A tryptophan stood out at this site, its broad indole ring sitting just ahead of the Cys-Gly-Asn-Cys motif of the target, the thiol reductase thioredoxin from Marivirga lumbricoides.

Target sequence: MIELTEDNLKEIVETNDMVMVQYGATWCGNCKITKPKFRRLGDENENIKFVYVDAEKLPNSRALAEVSNLPTFAGFRNGKLVNSVAGNKPSIITDLLNEVTNN

Starting design, a 94-residue minibinder: DFKYLNVNVRFDDEELEENKEYTADEISENDGFKKEELKEILKGFKSEKKRNKSILKELIKSKKKTKKDKEAIKLLKIAISNIDIIIDKIKKLL

Predicted starting complex, target first:
Amino acid sequence: MIELTEDNLKEIVETNDMVMVQYGATWCGNCKITKPKFRRLGDENENIKFVYVDAEKLPNSRALAEVSNLPTFAGFRNGKLVNSVAGNKPSIITDLLNEVTNN
Amino acid sequence: DFKYLNVNVRFDDEELEENKEYTADEISENDGFKKEELKEILKGFKSEKKRNKSILKELIKSKKKTKKDKEAIKLLKIAISNIDIIIDKIKKLL
Repeated sequence: MIELTEDNLKEIVETNDMVMVQYGATWCGNCKITKPKFRRLGDENENIKFVYVDAEKLPNSRALAEVSNLPTFAGFRNGKLVNSVAGNKPSIITDLLNEVTNN
Repeated sequence: DFKYLNVNVRFDDEELEENKEYTADEISENDGFKKEELKEILKGFKSEKKRNKSILKELIKSKKKTKKDKEAIKLLKIAISNIDIIIDKIKKLL
């Protein structure tokens, strides 16, 4: 899992076939629940780029998806947004991964 | 703006209760969380509570409240109450 420090998610999305993103913030409690789950899923799927983005600090990277609540998960394939989903339901991350890999 | 709308842009009363239930279930299962991860989650919710209280104070102080401002005040009060319940559950696990 990459914790993004530069506001360059667009470059990562354009240079990798499949990208999964968790948008969070330092004050977001649910983000701290989902972050270790997102990291573990990334470790299990090394062929896919998993990126953590602070949505408050990195506005250009946030703009690639519809981020109005946290956490929000976004999946990208071949440089295009496949879907973005907000919430903390257990299946959100895995369902989004399946959407990215099956499209 | 992102700062003021995070709580109220997506959630109504029903969604806030549903999100509370899922958060409580994830913490209660505890088979995926180390003690240090629980401490970080607790810090996160304490910080979120402070932020929500600060936004709530600003909205209550405003002399001209839109319909959206009044809805945000209602949702922030519910969110703060839900966060208190989650914090209490985490503390019992530590």

The tryptophan, Trp27, lay in a loop leading into a target helix bearing Gly29, Asn30, Lys32, Ile33 and Lys37. Target loops around Ser68 and Asn88 flanked the site, and the binder met it with two helices and a long N-terminal loop. Structures and outcomes were computed rather than measured, each effect coming from a comparison of predicted interfaces. Every trial was built on, and judged against, the best design so far, called the working design.

Trial 1 changed Val9 to Ile in the binder's N-terminal loop, where valine had no lasting contact with the target. Predicted binding was essentially unchanged. Isoleucine found no partner either, so its extra carbon probably had nothing to bury against, and it was not kept.

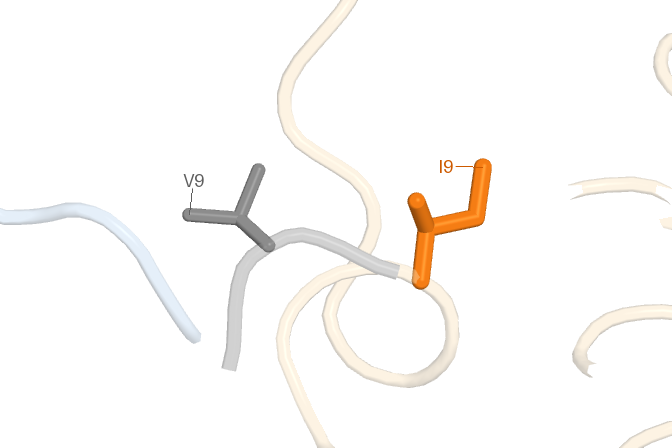
Val9 to Ile, with the old binder overlaid on the new pose, the old side chain gray and the new one orange; target residues, blue in close-ups, are too distant to appear. Each close-up shows one of several predicted models, with close polar atoms joined by dashes; the text follows the consensus of the predictions, so the two can differ.

Trial 2 combined Arg10 to Asn in that loop with Glu26 to Met in the first helix. The arginine had rested against target Asn69, and the glutamate had formed a salt bridge with target Lys37. Computed binding went up, and this became the working design. Asn10 hydrogen-bonded to the backbone of target Ser68, while Met26 lay against target Ile33, Lys37 and Asn88. Methionine may suit a patch made of isoleucine and the hydrocarbon stem of a lysine, but either replacement could have supplied the gain.

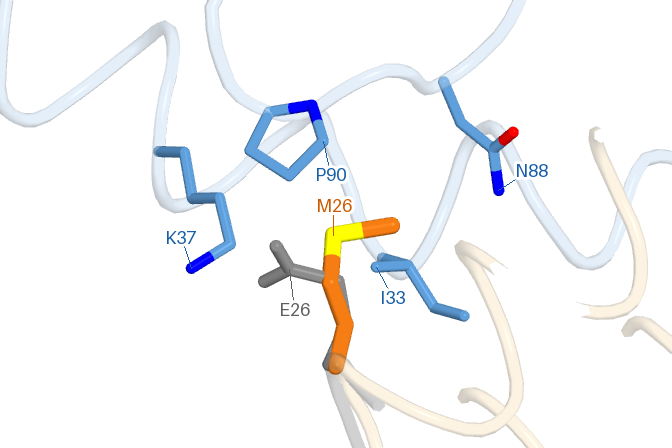
Glu26 to Met, with target Ile33, Lys37, Asn88 and Pro90.

Trial 3 changed Tyr22 to Glu in the first helix, where the ring had covered target Asn88, Lys89 and Pro90. The variant performed about equally in silico, and Tyr22 stayed. Glu22 made a salt bridge with Lys89, perhaps trading broad surface contact for a charge pair of similar worth.

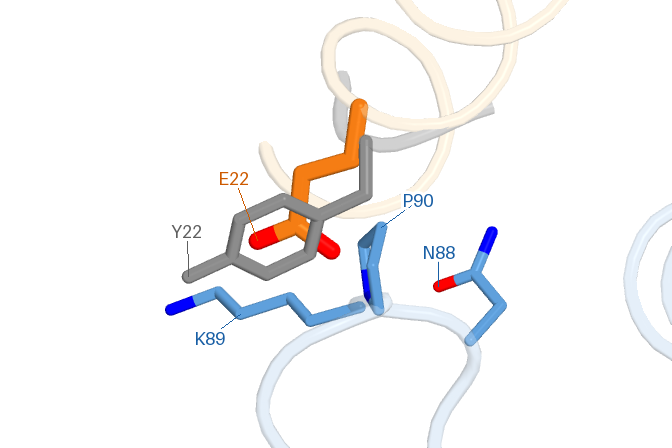
Tyr22 to Glu, beside target Asn88, Lys89 and Pro90.

Trial 4 paired Phe33 to Leu, in the loop between the helices, with Glu48 to Lys in the second helix. Phe33 had touched target Ile33 and Pro36. Glu48 had leaned on target Trp27 and hydrogen-bonded to the backbones of Trp27 and Gly29. Predicted binding was greatly reduced, and the pair was dropped. Both new side chains only grazed the target, and the binder shifted. Lysine's side chain cannot accept a hydrogen bond as glutamate's can, a plausible cause, although the two replacements were not separated.

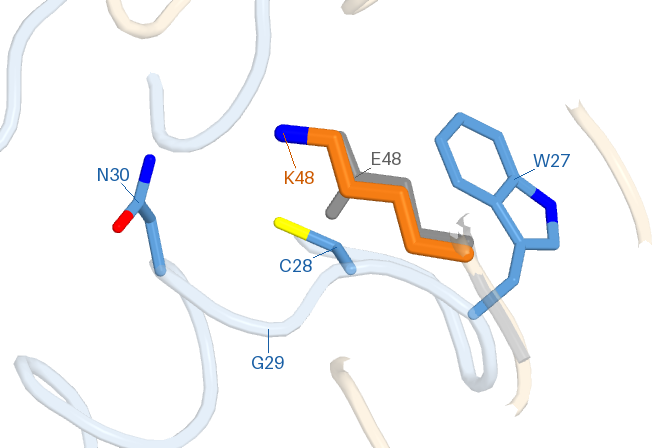
Glu48 to Lys, with target Trp27, Cys28, Gly29 and Asn30.

Trial 5 made two replacements in the second helix, Ile41 to Leu and Gly44 to Ala. Ile41 had sat against target Lys32 and Ile33, while Gly44 had skimmed target Trp27, Gly29 and Lys32. Computed binding held steady, so neither was adopted. Leu41 kept the same partners and Ala44 reached Lys32, while binder Glu48 lost its backbone bond to Trp27. Small gains and losses may have cancelled.

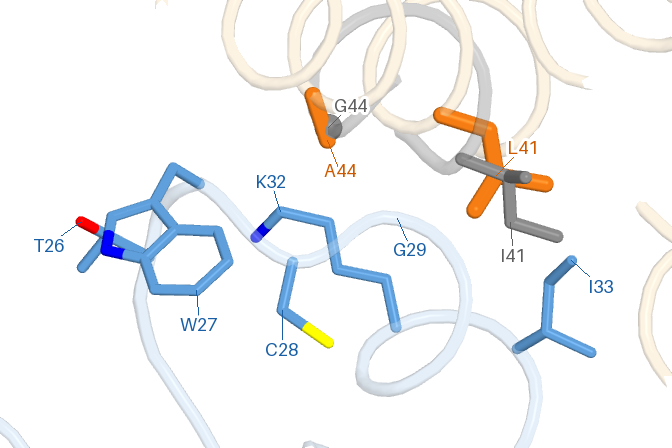
Ile41 to Leu and Gly44 to Ala, facing target Trp27, Gly29, Lys32 and Ile33.

Trial 6 changed Ile41 to Met and Arg51 to Phe along the same helix. Ile41 had met target Lys32 and Ile33, and Arg51 had lain against target Trp27 while forming a salt bridge with target Glu56. This variant badly underperformed in silico and was set aside. Met41 preserved the old contacts, but Phe51 made no stable ones, and binder Glu48 again lost its backbone bond. Arginine can both stack on an indole and pair with an acid, so its removal was the likelier cause, though it was not tested alone.

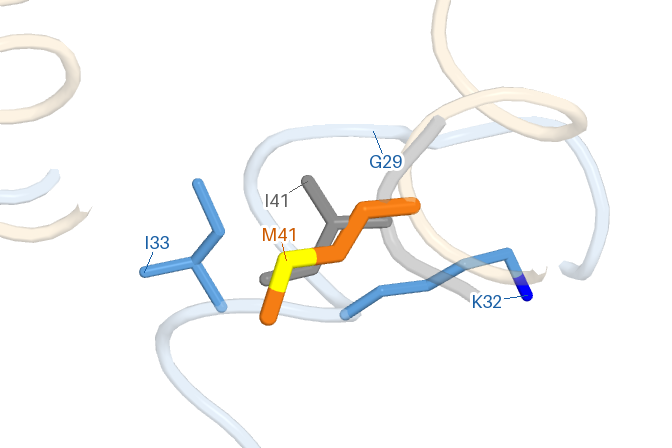
Ile41 to Met, near target Gly29, Lys32 and Ile33.

Trial 7 changed only Glu48 to Pro, at the binder position hydrogen-bonded to target Trp27 and Gly29. The replacement was computed to be strongly unfavorable, and Glu48 remained. Proline still touched both residues but bonded to neither, and the binder moved. Proline lacks both a backbone NH and a carboxylate, and it can distort a helix; any of these could have mattered.

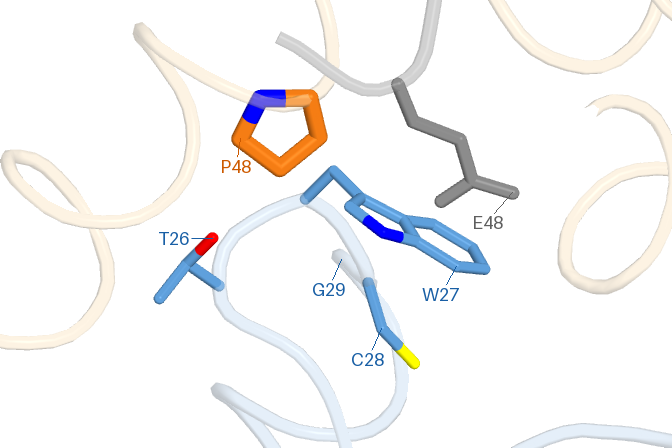
Glu48 to Pro, with target Thr26, Trp27, Cys28 and Gly29.

Trial 8 joined Val9 to Lys, at a loop position without a steady partner, with Tyr22 to Gln, where the ring had spanned target Asn88 to Pro90. Predicted binding stayed about level, and the working design stood. Lys9 reached target Ser68, while Gln22 kept Asn88 and Lys89 but lost Pro90. As in trial 3, the aromatic ring appeared dispensable.

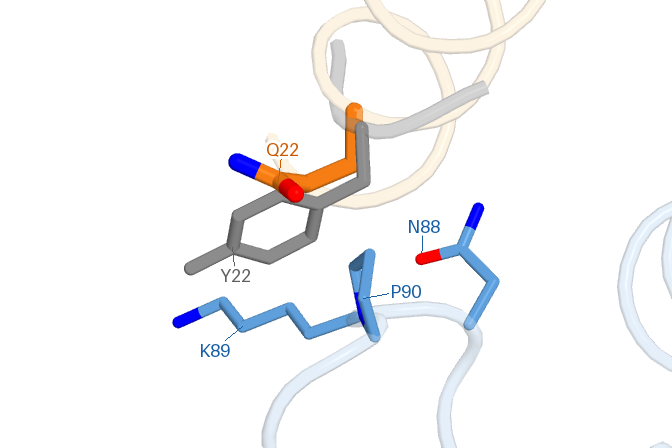
Tyr22 to Gln, beside target Asn88, Lys89 and Pro90.

Trial 9 repeated Tyr22 to Gln and added Phe45 to His in the second helix, where phenylalanine had covered target Gly29, Asn30 and Ile33. Computed binding went down, and both were discarded. His45 still touched Gly29 and Ile33 and now hydrogen-bonded to Asn30. Because Gln22 had been tolerated in trial 8, suspicion fell on histidine: burying a polar ring can cost more in lost hydration than a hydrogen bond repays.

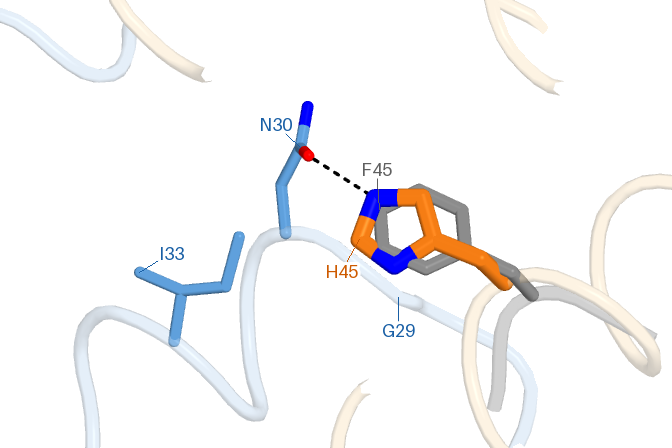
Phe45 to His, against target Gly29, Asn30 and Ile33.

Trial 10 changed Glu37 to Ile in the second helix, where glutamate had only brushed target Pro36. The replacement was computed to be neutral and was not retained. Isoleucine made no persistent contact, suggesting that the position lay outside the useful interface.

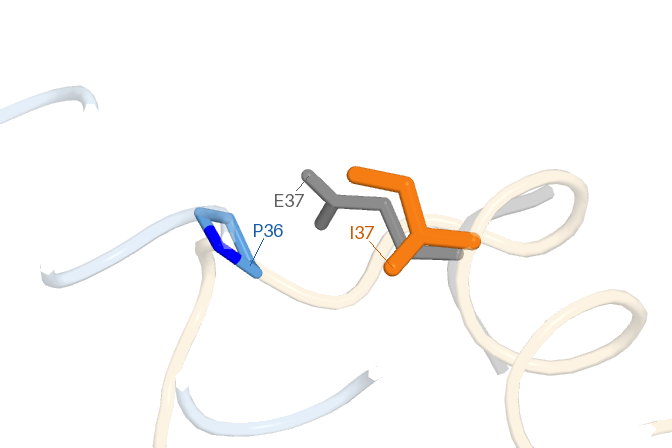
Glu37 to Ile, with target Pro36.

Trial 11 changed Val7 to Asp in the N-terminal loop, at the fringe of target Trp27, Asn69 and Leu70. Predicted binding was much the same, so valine stayed. Aspartate made only glancing contact with target Ser68 and Asn69, probably leaving its charge exposed to water.

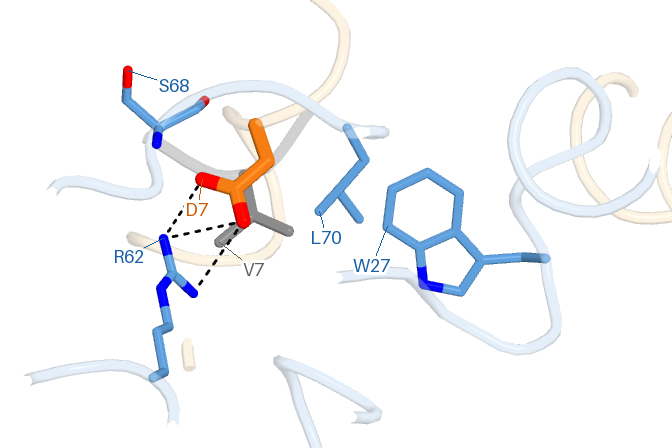
Val7 to Asp, with target Trp27, Arg62, Ser68 and Leu70.

Trial 12 shortened two binder side chains, Phe33 to Ile and Ile41 to Val. The first had contacted target Ile33 and Pro36, the second target Lys32 and Ile33. The variant roughly matched the working design in silico without displacing it. Val41 held both partners, while the new isoleucine hardly reached the target. Neither position seemed to need its full bulk.

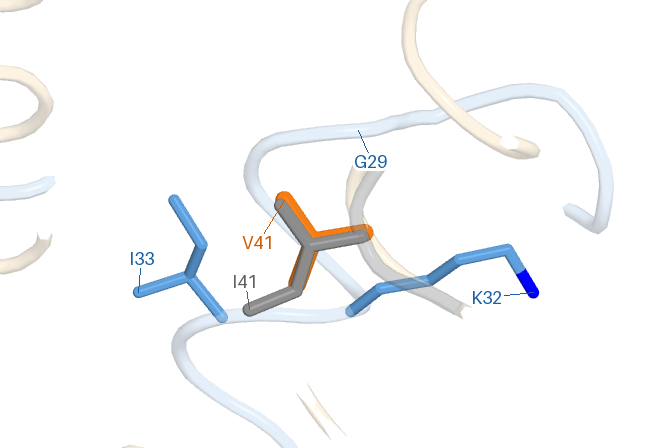
Ile41 to Val, near target Gly29, Lys32 and Ile33.

Trial 13 combined Ile27 to Phe in the first helix with Phe45 to Ile in the second. Both old residues had pressed against target Ile33, and Phe45 also against target Gly29 and Asn30. Computed binding went down sharply, and the pair was rejected. The binder could not be placed reliably, so no new contacts could be read. Moving the large ring between helices may have spoiled the fit around Ile33 or the binder's own packing.

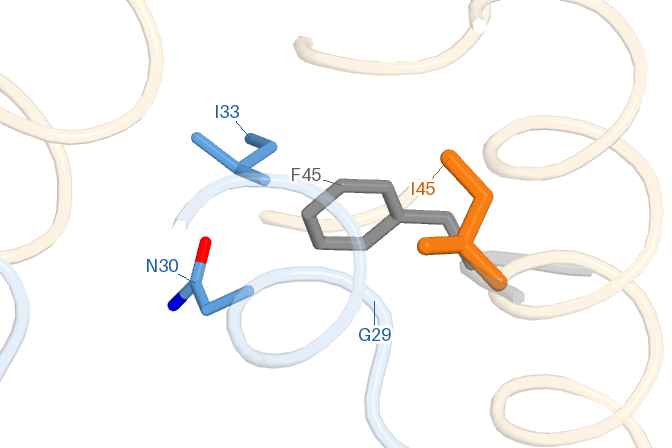
Phe45 to Ile, with the variant overlaid on the earlier design's pose beside target Gly29, Asn30 and Ile33.

Trial 14 changed Asn19 to Glu in the first helix, where asparagine had touched target Asn88 and bonded to it through its own backbone. Predicted binding was improved, and Glu19 entered the working design. It kept the backbone bond and added a hydrogen bond to target Asn30, plausibly through its longer reach. Binder Leu5 and Asn6 also gained contacts along target Ser68 to Leu70, although similar gains had accompanied neutral trials.

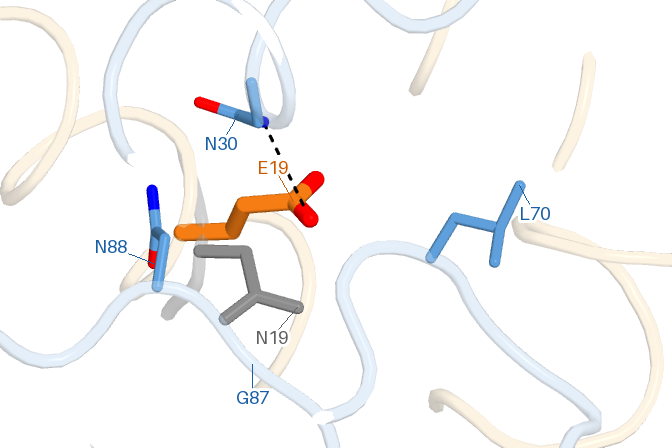
Asn19 to Glu, among target Asn30, Leu70, Gly87 and Asn88.

Trial 15 changed Phe33 to Met in the connecting loop, where the ring had met target Ile33 and Pro36. Computed binding hardly moved, and phenylalanine was retained. Methionine kept only the contact with target Ile33, suggesting that the one with Pro36 contributed little.

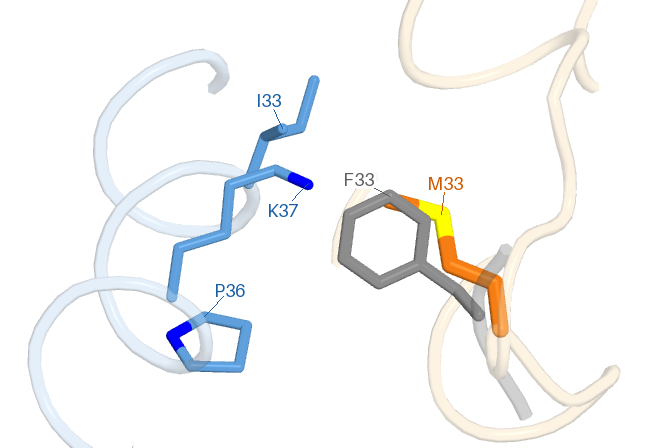
Phe33 to Met, with target Ile33, Pro36 and Lys37.

Trial 16 paired Phe11 to Gln in the N-terminal loop with Gly44 to Ala. Phe11 had rested on target Asn69, and Gly44 had lightly touched target Thr26, Trp27, Gly29 and Lys32. The variant outperformed the working design in silico and took its place. Ala44 settled against Lys32, Gln11 only brushed Asn69, and binder Glu48 lost its backbone bond to Trp27. Alanine favors helices more than glycine does, but it had brought no gain alongside Leu41 in trial 5. The contacts did not settle which replacement helped.

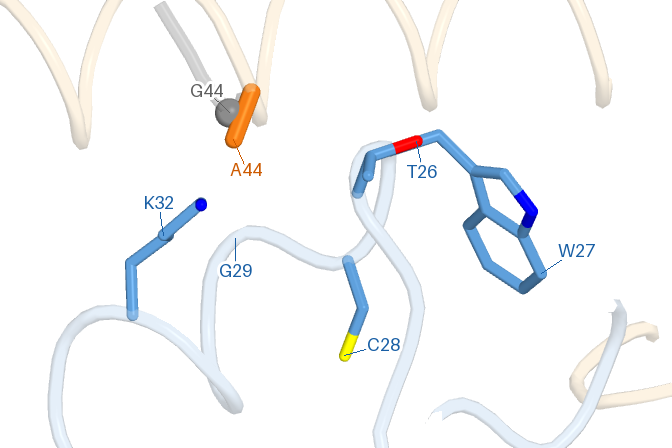
Gly44 to Ala, facing target Thr26, Trp27, Gly29 and Lys32.

Trial 17 changed Asn6 to Leu and Gln11 to His in the N-terminal loop. Asn6 had contacted target Trp27 and Leu70 and bonded to the backbones of target Ser68 and Leu70, while Gln11 had grazed target Asn69. Predicted binding was about unchanged, and neither was carried forward. Leu6 retained only Trp27, whereas His11 touched and hydrogen-bonded to Asn69, possibly offsetting the loss.

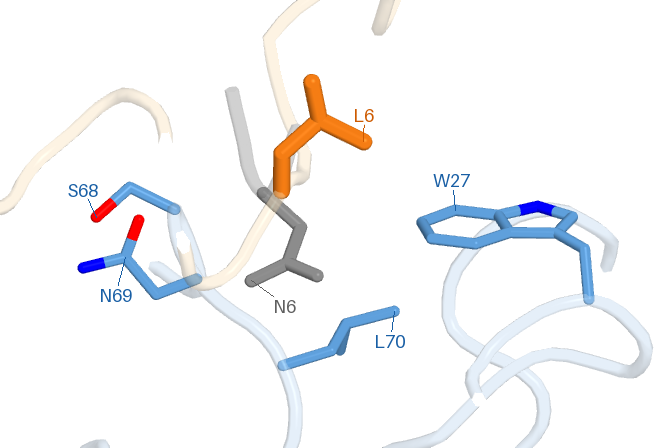
Asn6 to Leu, with target Trp27, Ser68, Asn69 and Leu70.

Trial 18 changed Phe2 to Leu near the binder's N-terminus, where the ring had lain across target Ala55, Glu56 and Arg62. The two designs performed alike in silico, so Phe2 stayed. Leucine touched only Glu56, which suggested that broad coverage of this patch added little.

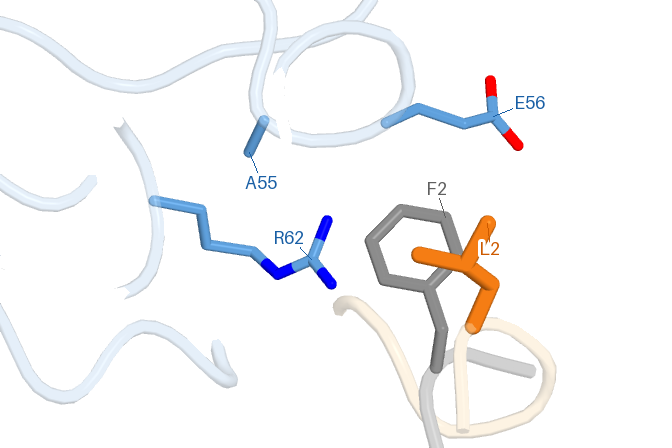
Phe2 to Leu, beside target Ala55, Glu56 and Arg62.

The best design overall came from trial 16 and carried Arg10 to Asn, Phe11 to Gln, Asn19 to Glu, Glu26 to Met and Gly44 to Ala. It far outperformed the starting design in silico, and its interface was predicted with confidence.

Final sequence: DFKYLNVNVNQDDEELEEEKEYTADMISENDGFKKEELKEILKAFKSEKKRNKSILKELIKSKKKTKKDKEAIKLLKIAISNIDIIIDKIKKLL

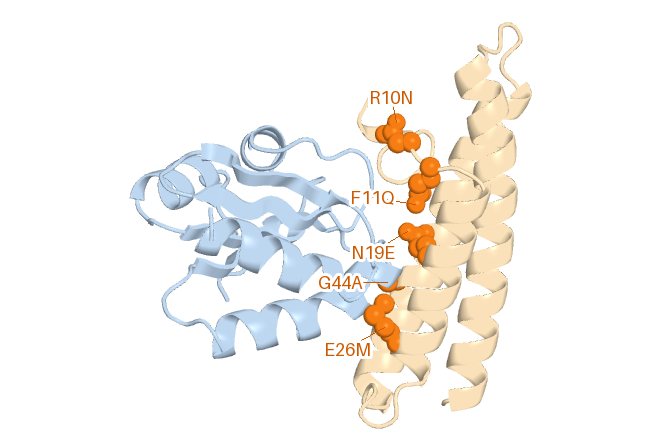
The whole final complex, with the target pale blue, the binder pale orange and the side chains that differ from the start as orange spheres.

Taken together, the predictions favored nonpolar side chains around target Ile33, supplied by binder Met26, Ile27, Phe33, Ile41 and Phe45, with a small Ala44 against target Lys32. At target Trp27 they favored binder Glu48, which accepted a hydrogen bond from the backbone of target Gly29, and binder Arg51 lying against the tryptophan. The backbone bond between Glu48 and Trp27 appeared expendable. Target Asn30 and Asn88 were met by polar partners, binder Glu19 and Thr23, and Glu19 was the only replacement shown to improve predicted binding on its own. Binder positions 2, 7, 9, 22 and 37 tolerated change, and positions 33 and 41 could take some other nonpolar residues. The predictions argued against proline at 48 and, with the caution that these were tried only in pairs, against lysine at 48, phenylalanine at 27 or 51, and histidine or isoleucine in place of Phe45.